The target is a DUF5753 domain-containing protein from Streptomyces, or possibly one domain of it. Its site combines strands and loops, with a histidine, several hydrophobic side chains and nearby arginines.

Target sequence: MAAENGAGTPGSVIREWQSVLAEPSGVIDPALARAAHANPRLSSLFPLISHGSLQFSRCTRPPWSRDVPSLFRRHDGRFSVIRLLETGESGHRYVGVADTAPEAVALLSAALPEDWGPAIEGAADEL

Starting nanobody: QVQLVESGGGLVQPGRSLRLSCAASGYTFPFPIMAWYRQAPGKQRELVASIILDDDIYYADSVKGRFTISRDNGKNTVYLQMNSLKPEDTAVYYCNVGDYDYWGQGTQVTVSS

This is the structural model for those sequences.
């Protein structure tokens, strides 16, 4: 049975977060993964690990929605919040940089439209 | 479709240096993320270094302090400067760019006495 958590979070999202939190290679900073998972908005999105970044999709199957900014731990220990696609907003891919994982998560969460809810089962064209 | 051409590999003795290049061509530029991976025989492909935009850089612990990633957006090229090479660095090195699930042929790096 797919368990919905909160406002309809699919079980596949919950399971994928378990995989990310247990990720064995250490490519994603565990503190970053935990901070993102603790955030209710991000934990309801489908997480992806790509090229050293923690990315998020509003759907659970490819093609992914690429409209959520990503989280990246820099080699200097700070965290970047970066858009994967150009938007019309300020014309900049760079949302910000934070000294801690929780601060980076807060920057990302604040950048999400208020009307975006949990990820849906399906692909980006079903959104 | 994106086309990736890796170069700069070779056979070198331990302690020496190599510089890898990856020229990217395709429909959309510049890529937000460019990365180097490596795959040793019998092992899974592993991320070595990535660069997001111009200065957000990741390095695997095994290469920190020895390898440097950089990019030239005017040439759509990503580089990996590999110093103090060890036998454990022996692998085929691949670049990958952005969100595309496409891999080139790679370039062989062999570190052996």
């Amino acid at each position: 049975m797919a368990a919905e958590n909160g406002a309809g979070t699919p079980g596949s999202v919950i399971r994928e977060w378990q995989s990310v939190l247990a990720e064995p290679s250490g490519v994603i900073d565990p503190a970053l993964a935990r901070a993102a998972h603790a955030n209710p908005r991000l934990s309801s999105l489908f997480p992806l690990i790509s090229h050293g970044s923690l990315q998020f999709s509003r759907c659970t199957r490819p093609p992914w929605s690429r409209d959520v900014p990503s989280l990246f731990r820099r080699h200097d220990g700070r965290f970047s919040v970066i858009r994967l696609l150009e938007t019309g907003e300020s014309g900049h891919r760079y949302v910000g940089v934070a000294d801690t994982a929780p601060e980076a998560v807060a920057l990302l969460s604040a950048a999400l439209p208020e009307d975006w809810g949990p990820a849906i089962e399906g692909a980006a064209d079903e959104l | 479709q994106v086309q990736l051409v890796e170069s700069g590999g070779g056979l070198v003795q331990p302690g020496r240096s190599l510089r890898l290049s990856c020229a990217a061509s395709g429909y959309t530029f510049p890529f937000p993320i460019m990365a180097w991976y490596r795959q040793a025989p019998g092992k899974q492909r592993e991320l070595v270094a990535s660069i997001i935009l111009d200065d957000d850089i990741y390095y695997a612990d095994s290469v920190k302090g020895r390898f440097t990633i950089s990019r030239d957006n005017g040439k759509n090229t990503v580089y990996l400067q590999m110093n103090s090479l060890k036998p454990e660095d022996t692998a085929v090195y691949y670049c990958n760019v952005g969100d595309y699930d496409y891999w080139g042929q790679g370039t062989q790096v062999t570190v052996s006495s």

All structures and binding effects here come from computation, not measurement. Numbering runs sequentially along each chain, without an antibody scheme.

At the start, the nanobody surrounds target His51 with Ile33, Ala35, Tyr37, Leu47, Ser50, Asn96 and Gly98, while its CDR2 loop covers target Phe72 and Ile82. Each variant is built on the best design so far, the parent sequence.

In CDR2, Ile52 rests against target Phe72 and Ile82, and Tyr58 against Phe72. Would a variant with I52L and Y58R bind better or worse than the parent sequence? Worse, the prediction says. No reliable bound arrangement emerges, but trading an aromatic ring for a positive charge may be costly beside Phe72.

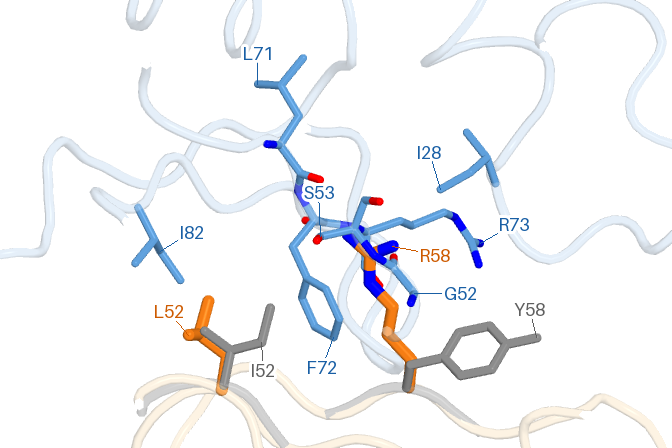
Y58R and I52L overlaid on the parent's pose near target Phe72 and Ile82, with old side chains gray, new ones orange and target residues blue. In every panel, a dashed line is a polar contact in that particular model; the text goes by what most predictions agree on, which may be fewer bonds.

Y58N replaces the same ring on target Phe72, and G98W replaces a CDR3 glycine whose backbone hydrogen-bonds to target His51. Do they disrupt association? Yes, association is predicted to suffer. The binder's placement is uncertain; lost aromatic packing and crowding by tryptophan are both plausible causes.

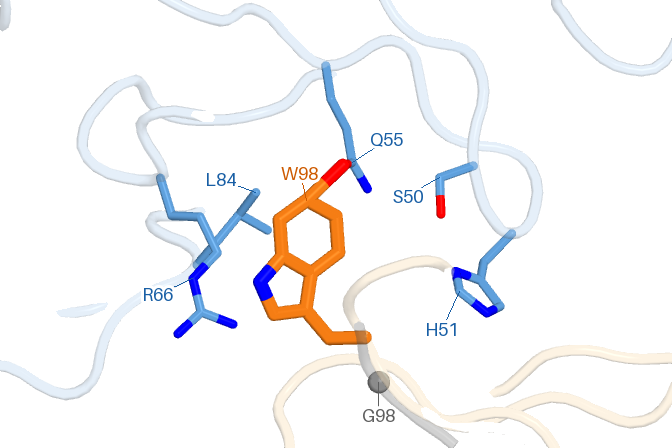
G98W with target His51, Gln55 and Arg66.

Y58R again removes the ring from target Phe72, now with D99N, which neutralizes the CDR3 salt-bridge partner of target Arg66. What consequence does this have for binding? Predicted binding becomes weaker. The new contacts are unresolved, but both substitutions make the binder more positive, which may suit this arginine-bearing site poorly.

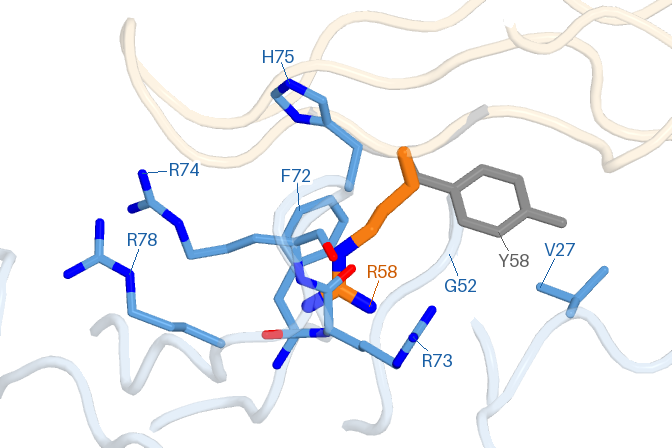
Y58R overlaid on the parent's pose near target Phe72, Arg73 and Arg74.

Pro32 in CDR1 only grazes target Leu84 and Arg93. Would the P32D variant bind better or worse? It is predicted to bind far better, and becomes the parent sequence. Asp32 forms a salt bridge with target Arg93, hydrogen-bonds to the Leu85 backbone and lies against Leu84, which binder Ile33 now also reaches. The carboxylate apparently makes use of polar partners that proline cannot engage.

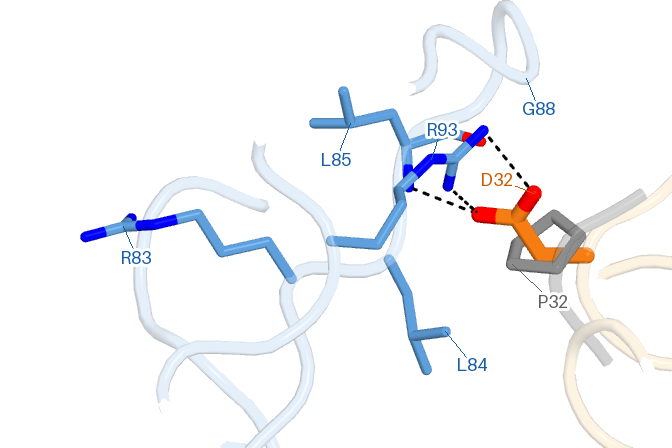
P32D with target Leu84, Leu85 and Arg93.

Binder Ile52 and Tyr58 both touch target Phe72 in this parent. Do I52V and Y58R disrupt association? Yes, severely in the prediction, leaving no dependable pose. Shortening one side chain and charging the other probably strips hydrophobic cover from Phe72, though their shares cannot be separated.

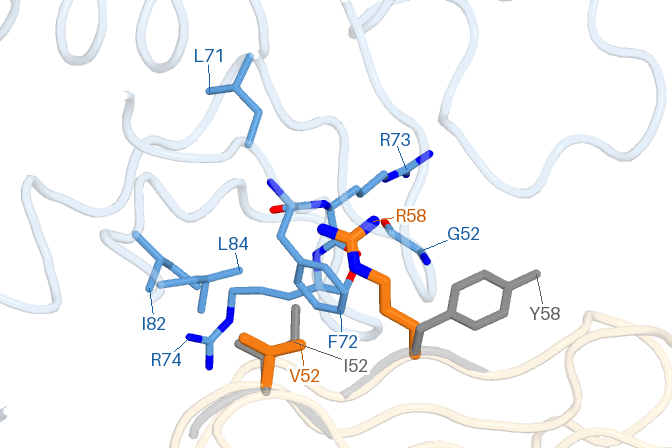
Y58R and I52V overlaid on the parent's pose near target Phe72 and Ile82.

Ala35 in CDR1 sits against target His51, and Tyr59 in CDR2 against target His75. What do A35L and Y59S do to binding? Computed binding becomes much weaker, and the complex is poorly defined. Leucine may overfill the space around His51, while serine may be too short to reach His75.

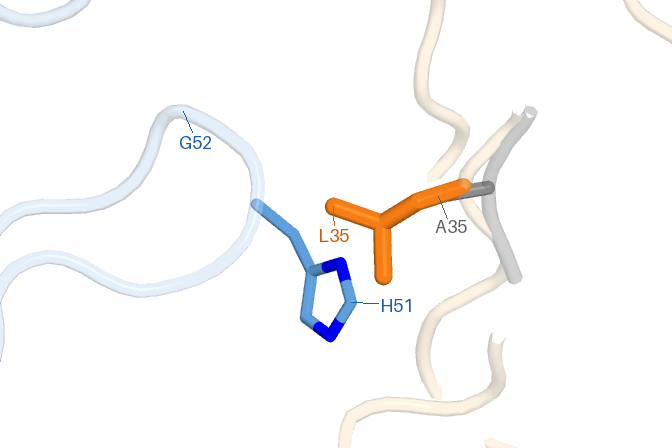
A35L overlaid on the parent's pose beside target His51 and Gly52.

Within CDR2, I52L moves the branch point of a side chain touching target Phe72, and D54E lengthens an acid with no steady partner. Would this variant bind better or worse? Better, by prediction, and both substitutions are carried forward. Leu52 meets target Ile82, while Glu54 remains unpartnered. In CDR1, the Phe31 backbone gains a hydrogen bond to target Arg93, and Asp32 exchanges target Leu84, Leu85 and Arg93 for a salt bridge with Arg66. The binder may be settling differently, but neither substitution can claim the gain alone.

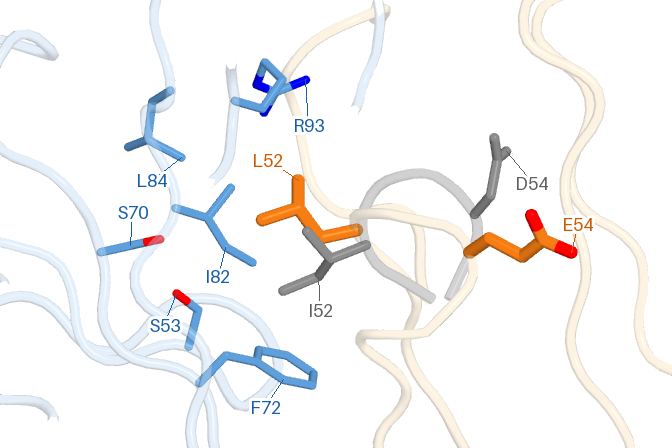
I52L and D54E with target Phe72, Ile82 and Arg93.

Binder Asp56 lies against target Phe72, Ile82 and Tyr94 and hydrogen-bonds to Ser80 and Tyr94; the Gly98 backbone bonds to target His51. Do D56M and G98L disrupt association? Yes, the predicted disruption is large. No trustworthy pose shows why, but methionine cannot reproduce the carboxylate's hydrogen bonds, and leucine may fit poorly near His51.

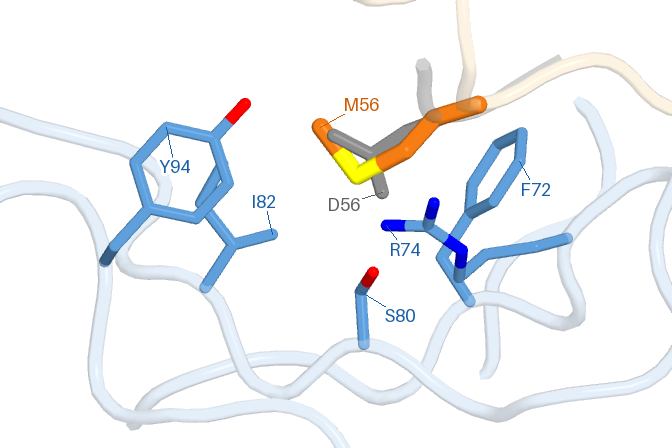
D56M with target Phe72, Arg74, Ser80 and Tyr94.

D32P restores the original proline in place of the acid paired with target Arg66. What follows for binding? It is predicted to become much weaker. Pro32 touches target Leu84 but makes no salt bridge, and among other shifts, binder Phe31 loses its bond to target Arg93. This lone reversal supports the value of aspartate here, even with a different arginine as partner.

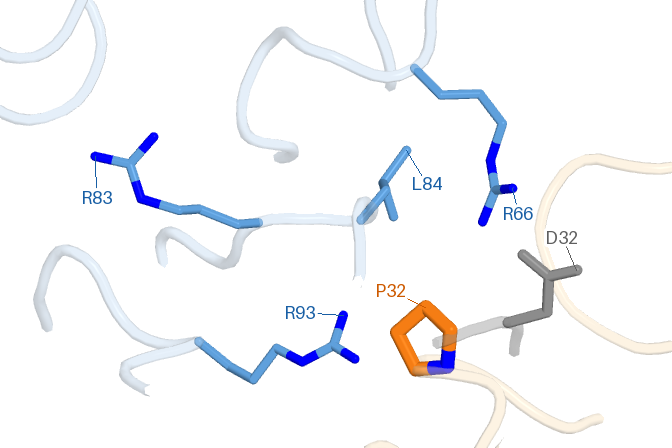
D32P with target Arg66, Leu84 and Arg93.

Ser50 in CDR2 nestles against target His51 and hydrogen-bonds to its backbone. Would the S50G variant bind better or worse than the parent sequence? Far worse, as modelled. Glycine merely brushes target His51 and Phe72. Binder Asn96 gains a hydrogen bond to His51, but Phe31 loses its bond to target Arg93 and Ile57 its packing against target His75. The small hydroxyl probably helps seat the wider interface.

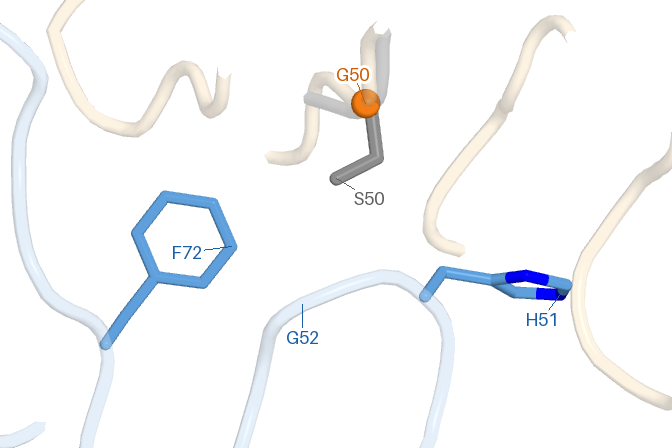
S50G with target His51, Gly52 and Phe72.

Binder Asp32 pairs with target Arg66, and Tyr58 now covers target Val27 and Phe72. Do D32E and Y58L disrupt association? Yes, modelled association weakens. Glu32 keeps the salt bridge, but Leu58 reaches only Phe72. Binder Leu47 also parts from target Val27 and His51, and Phe31 loses its bond to target Arg93. With charge preserved, poorer shape matching is the likely cost.

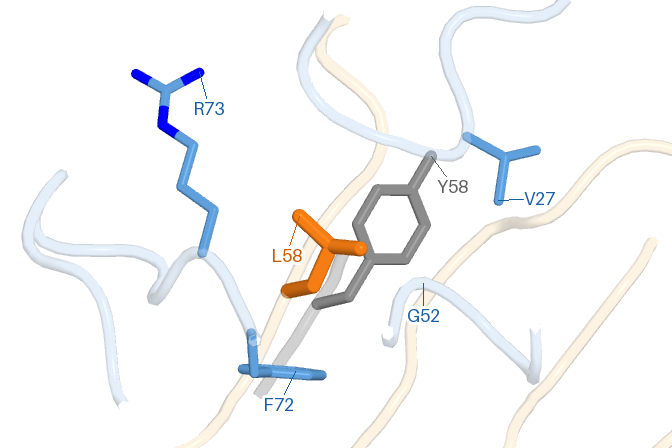
Y58L with target Val27 and Phe72.

D32Q neutralizes the partner of target Arg66, and S50L removes the hydroxyl bonded to the backbone of target His51. What is the consequence for binding? It is expected to become far weaker. The binder finds no well-defined position, perhaps because two polar links disappear while leucine adds bulk beside the histidine.

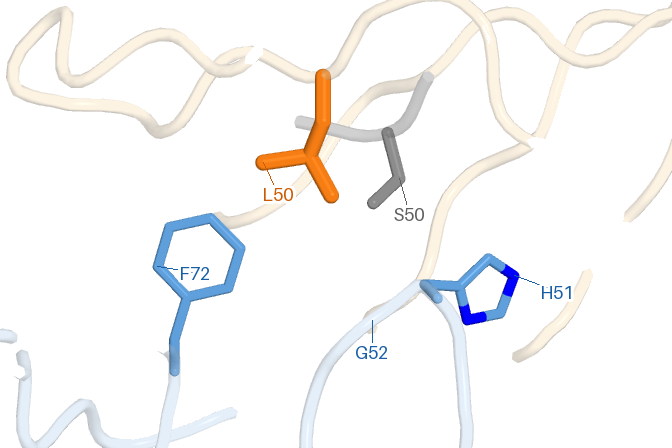
S50L with target His51, Gly52 and Phe72.

Binder Ser50 and the Gly98 backbone both hydrogen-bond with target His51. Would a variant with S50N and G98S bind better or worse? The prediction is far worse, with no clear docking geometry. Polarity alone seems insufficient: asparagine may be too long to stand in for serine, although the substitution at 98 could also contribute.

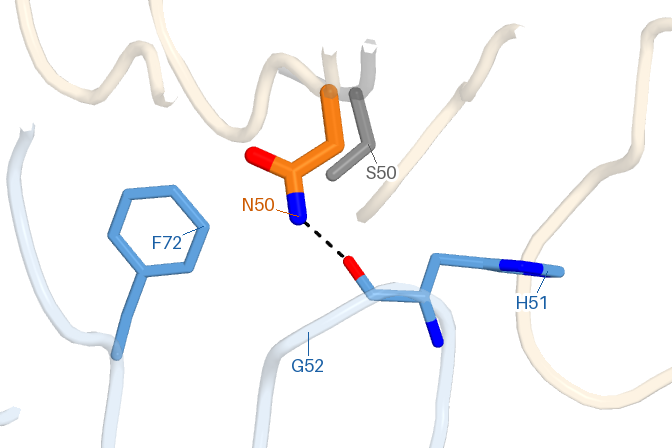
S50N with target His51, Gly52 and Phe72.

In CDR3, Asn96 touches target His51, while Tyr100 has no lasting target contact. Do N96D and Y100R disrupt association? Yes, computed association is poorer. Asp96 still touches His51 and Arg100 finds no steady partner, so the contacts do not explain the decline.

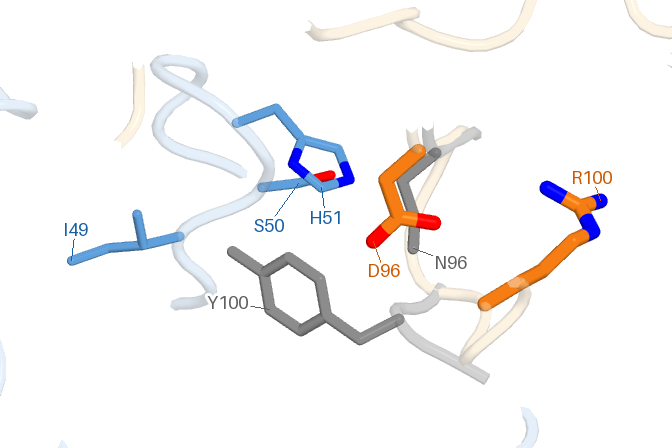
N96D and Y100R with target Ile49, Ser50 and His51.

In CDR1, D32P removes the acid facing target Arg66, and I33V trims a side chain touching target His51 and Phe72. How does binding respond? Predicted binding becomes much weaker, and the new contacts cannot be assigned. Proline alone already causes a large loss, so little can be concluded about valine.

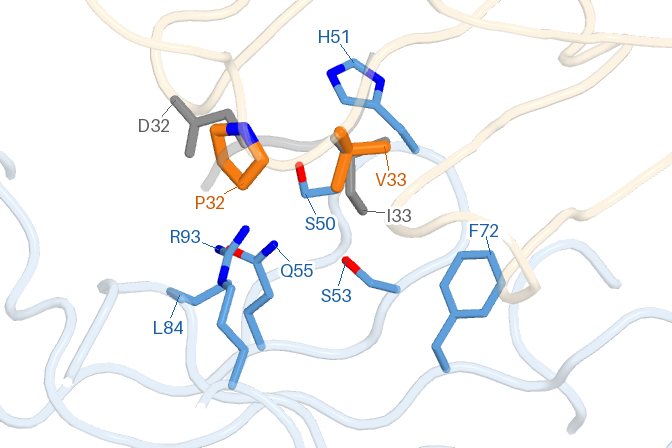
I33V and D32P with target His51, Phe72 and Leu84.

Leu53 in CDR2 spans target Ile82, Ser90, Arg93 and Tyr94, while binder Asp56 bonds to Ser80 and Tyr94 beside Phe72 and Ile82. Would a variant with L53M and D56Q bind better or worse? Far worse, in the prediction. Met53 retains only Ile82; Gln56 keeps both hydrogen bonds but leaves Ile82; and binder Ile57 stops packing against target His75. Preserved hydrogen bonds apparently cannot offset the loss of packing, negative charge or both.

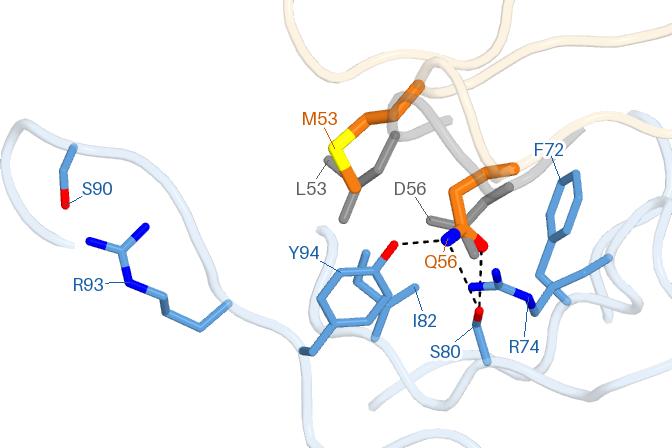
D56Q and L53M with target Ser80, Ile82 and Tyr94.

Phe31 in CDR1 leans on target Arg93 and bonds to it through its own backbone. Does F31M disrupt association? No, predicted association is essentially unaffected, and the parent sequence stays. Met31 makes no steady target contact, suggesting that this position's interactions with Arg93 are dispensable.

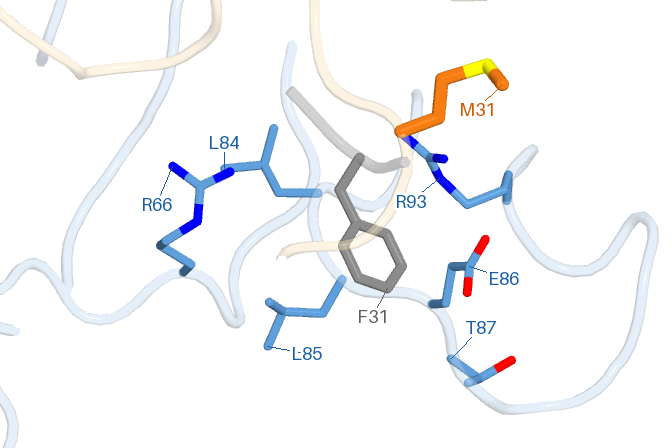
F31M with target Leu84, Leu85 and Arg93.

F31W enlarges that ring beside target Arg93, and G98D adds an acid where the binder's backbone bonds to target His51. What consequence do they have for binding? Predicted binding becomes stronger, and both join the parent sequence. Trp31 has no persistent target contact, and Asp98 keeps the backbone bond. Binder Asp32 now lies against target Leu85 and regains its salt bridge with Arg93. A repositioned CDR1 or the added negative charge could be responsible; the pair does not reveal which.

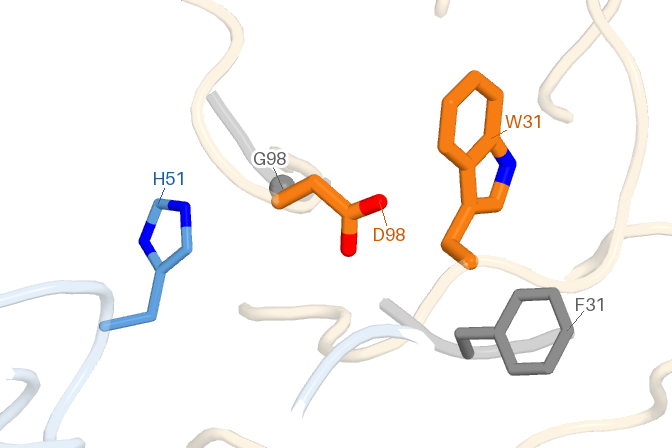
F31W and G98D near target His51, with the old binder overlaid on the new pose.

Binder Asp32 now bonds to target Arg93 and the Leu85 backbone, while Asp99 pairs with target Arg66. Would a variant with D32I and D99F bind better or worse? Worse, as computed. Ile32 touches target Leu84, and Phe99 spreads over target Gln55, Trp64, Arg66 and Leu84. Binder Val97 gains a backbone bond to target His51, while Tyr58 leaves target Val27. The new packing seemingly fails to repay the lost salt bridges.

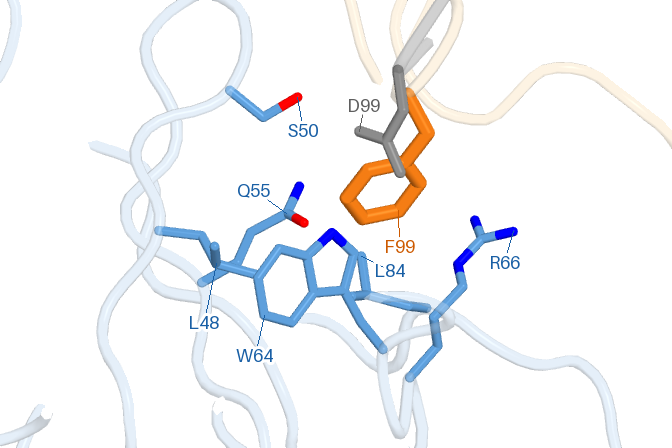
D99F with target Gln55, Trp64, Arg66 and Leu84.

The best design overall carries F31W, P32D, I52L, D54E and G98D. It has a confidently modelled interface and is predicted to bind far better than the start.

Final nanobody: QVQLVESGGGLVQPGRSLRLSCAASGYTFPWDIMAWYRQAPGKQRELVASILLEDDIYYADSVKGRFTISRDNGKNTVYLQMNSLKPEDTAVYYCNVDDYDYWGQGTQVTVSS

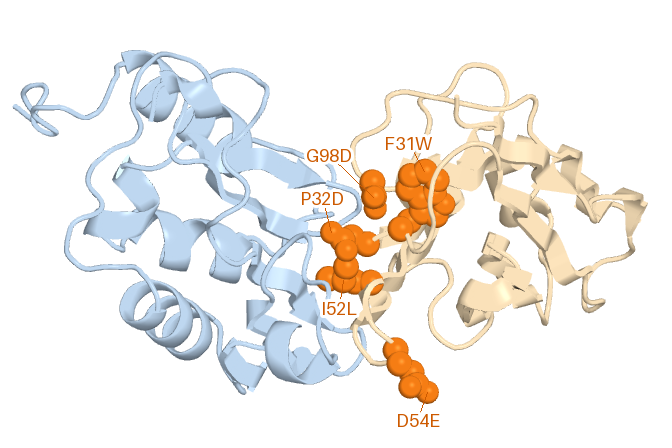
The whole final complex, with the target pale blue, the binder pale orange and side chains that differ from the start as orange spheres.

The predictions favor a close-fitting pocket for target His51, lined by binder Ile33, Ala35, Tyr37, Leu47, Ser50 and Asn96, with a backbone hydrogen bond from position 98. Serine's small hydroxyl at 50 has direct support from a single substitution; a small side chain at 35 is suggested only by a paired one.

They also favor acids facing the target's arginines: Asp32 at Arg93, Asp56 at Arg74 and Asp99 at Arg66, with the clearest evidence at 32. In CDR2, they favor aliphatic side chains at 52 and 53 against target Ile82 and Tyr94, and an aromatic Tyr58 over target Val27 and Phe72, though these preferences rest on paired substitutions. Binder position 31 is tolerant, and 98 accepts aspartate.

The changes to avoid, by these predictions, are returning proline to 32, shrinking or enlarging Ser50, replacing the ring at 58, and exchanging the salt-bridging acids for neutral side chains, even ones that touch more of the target.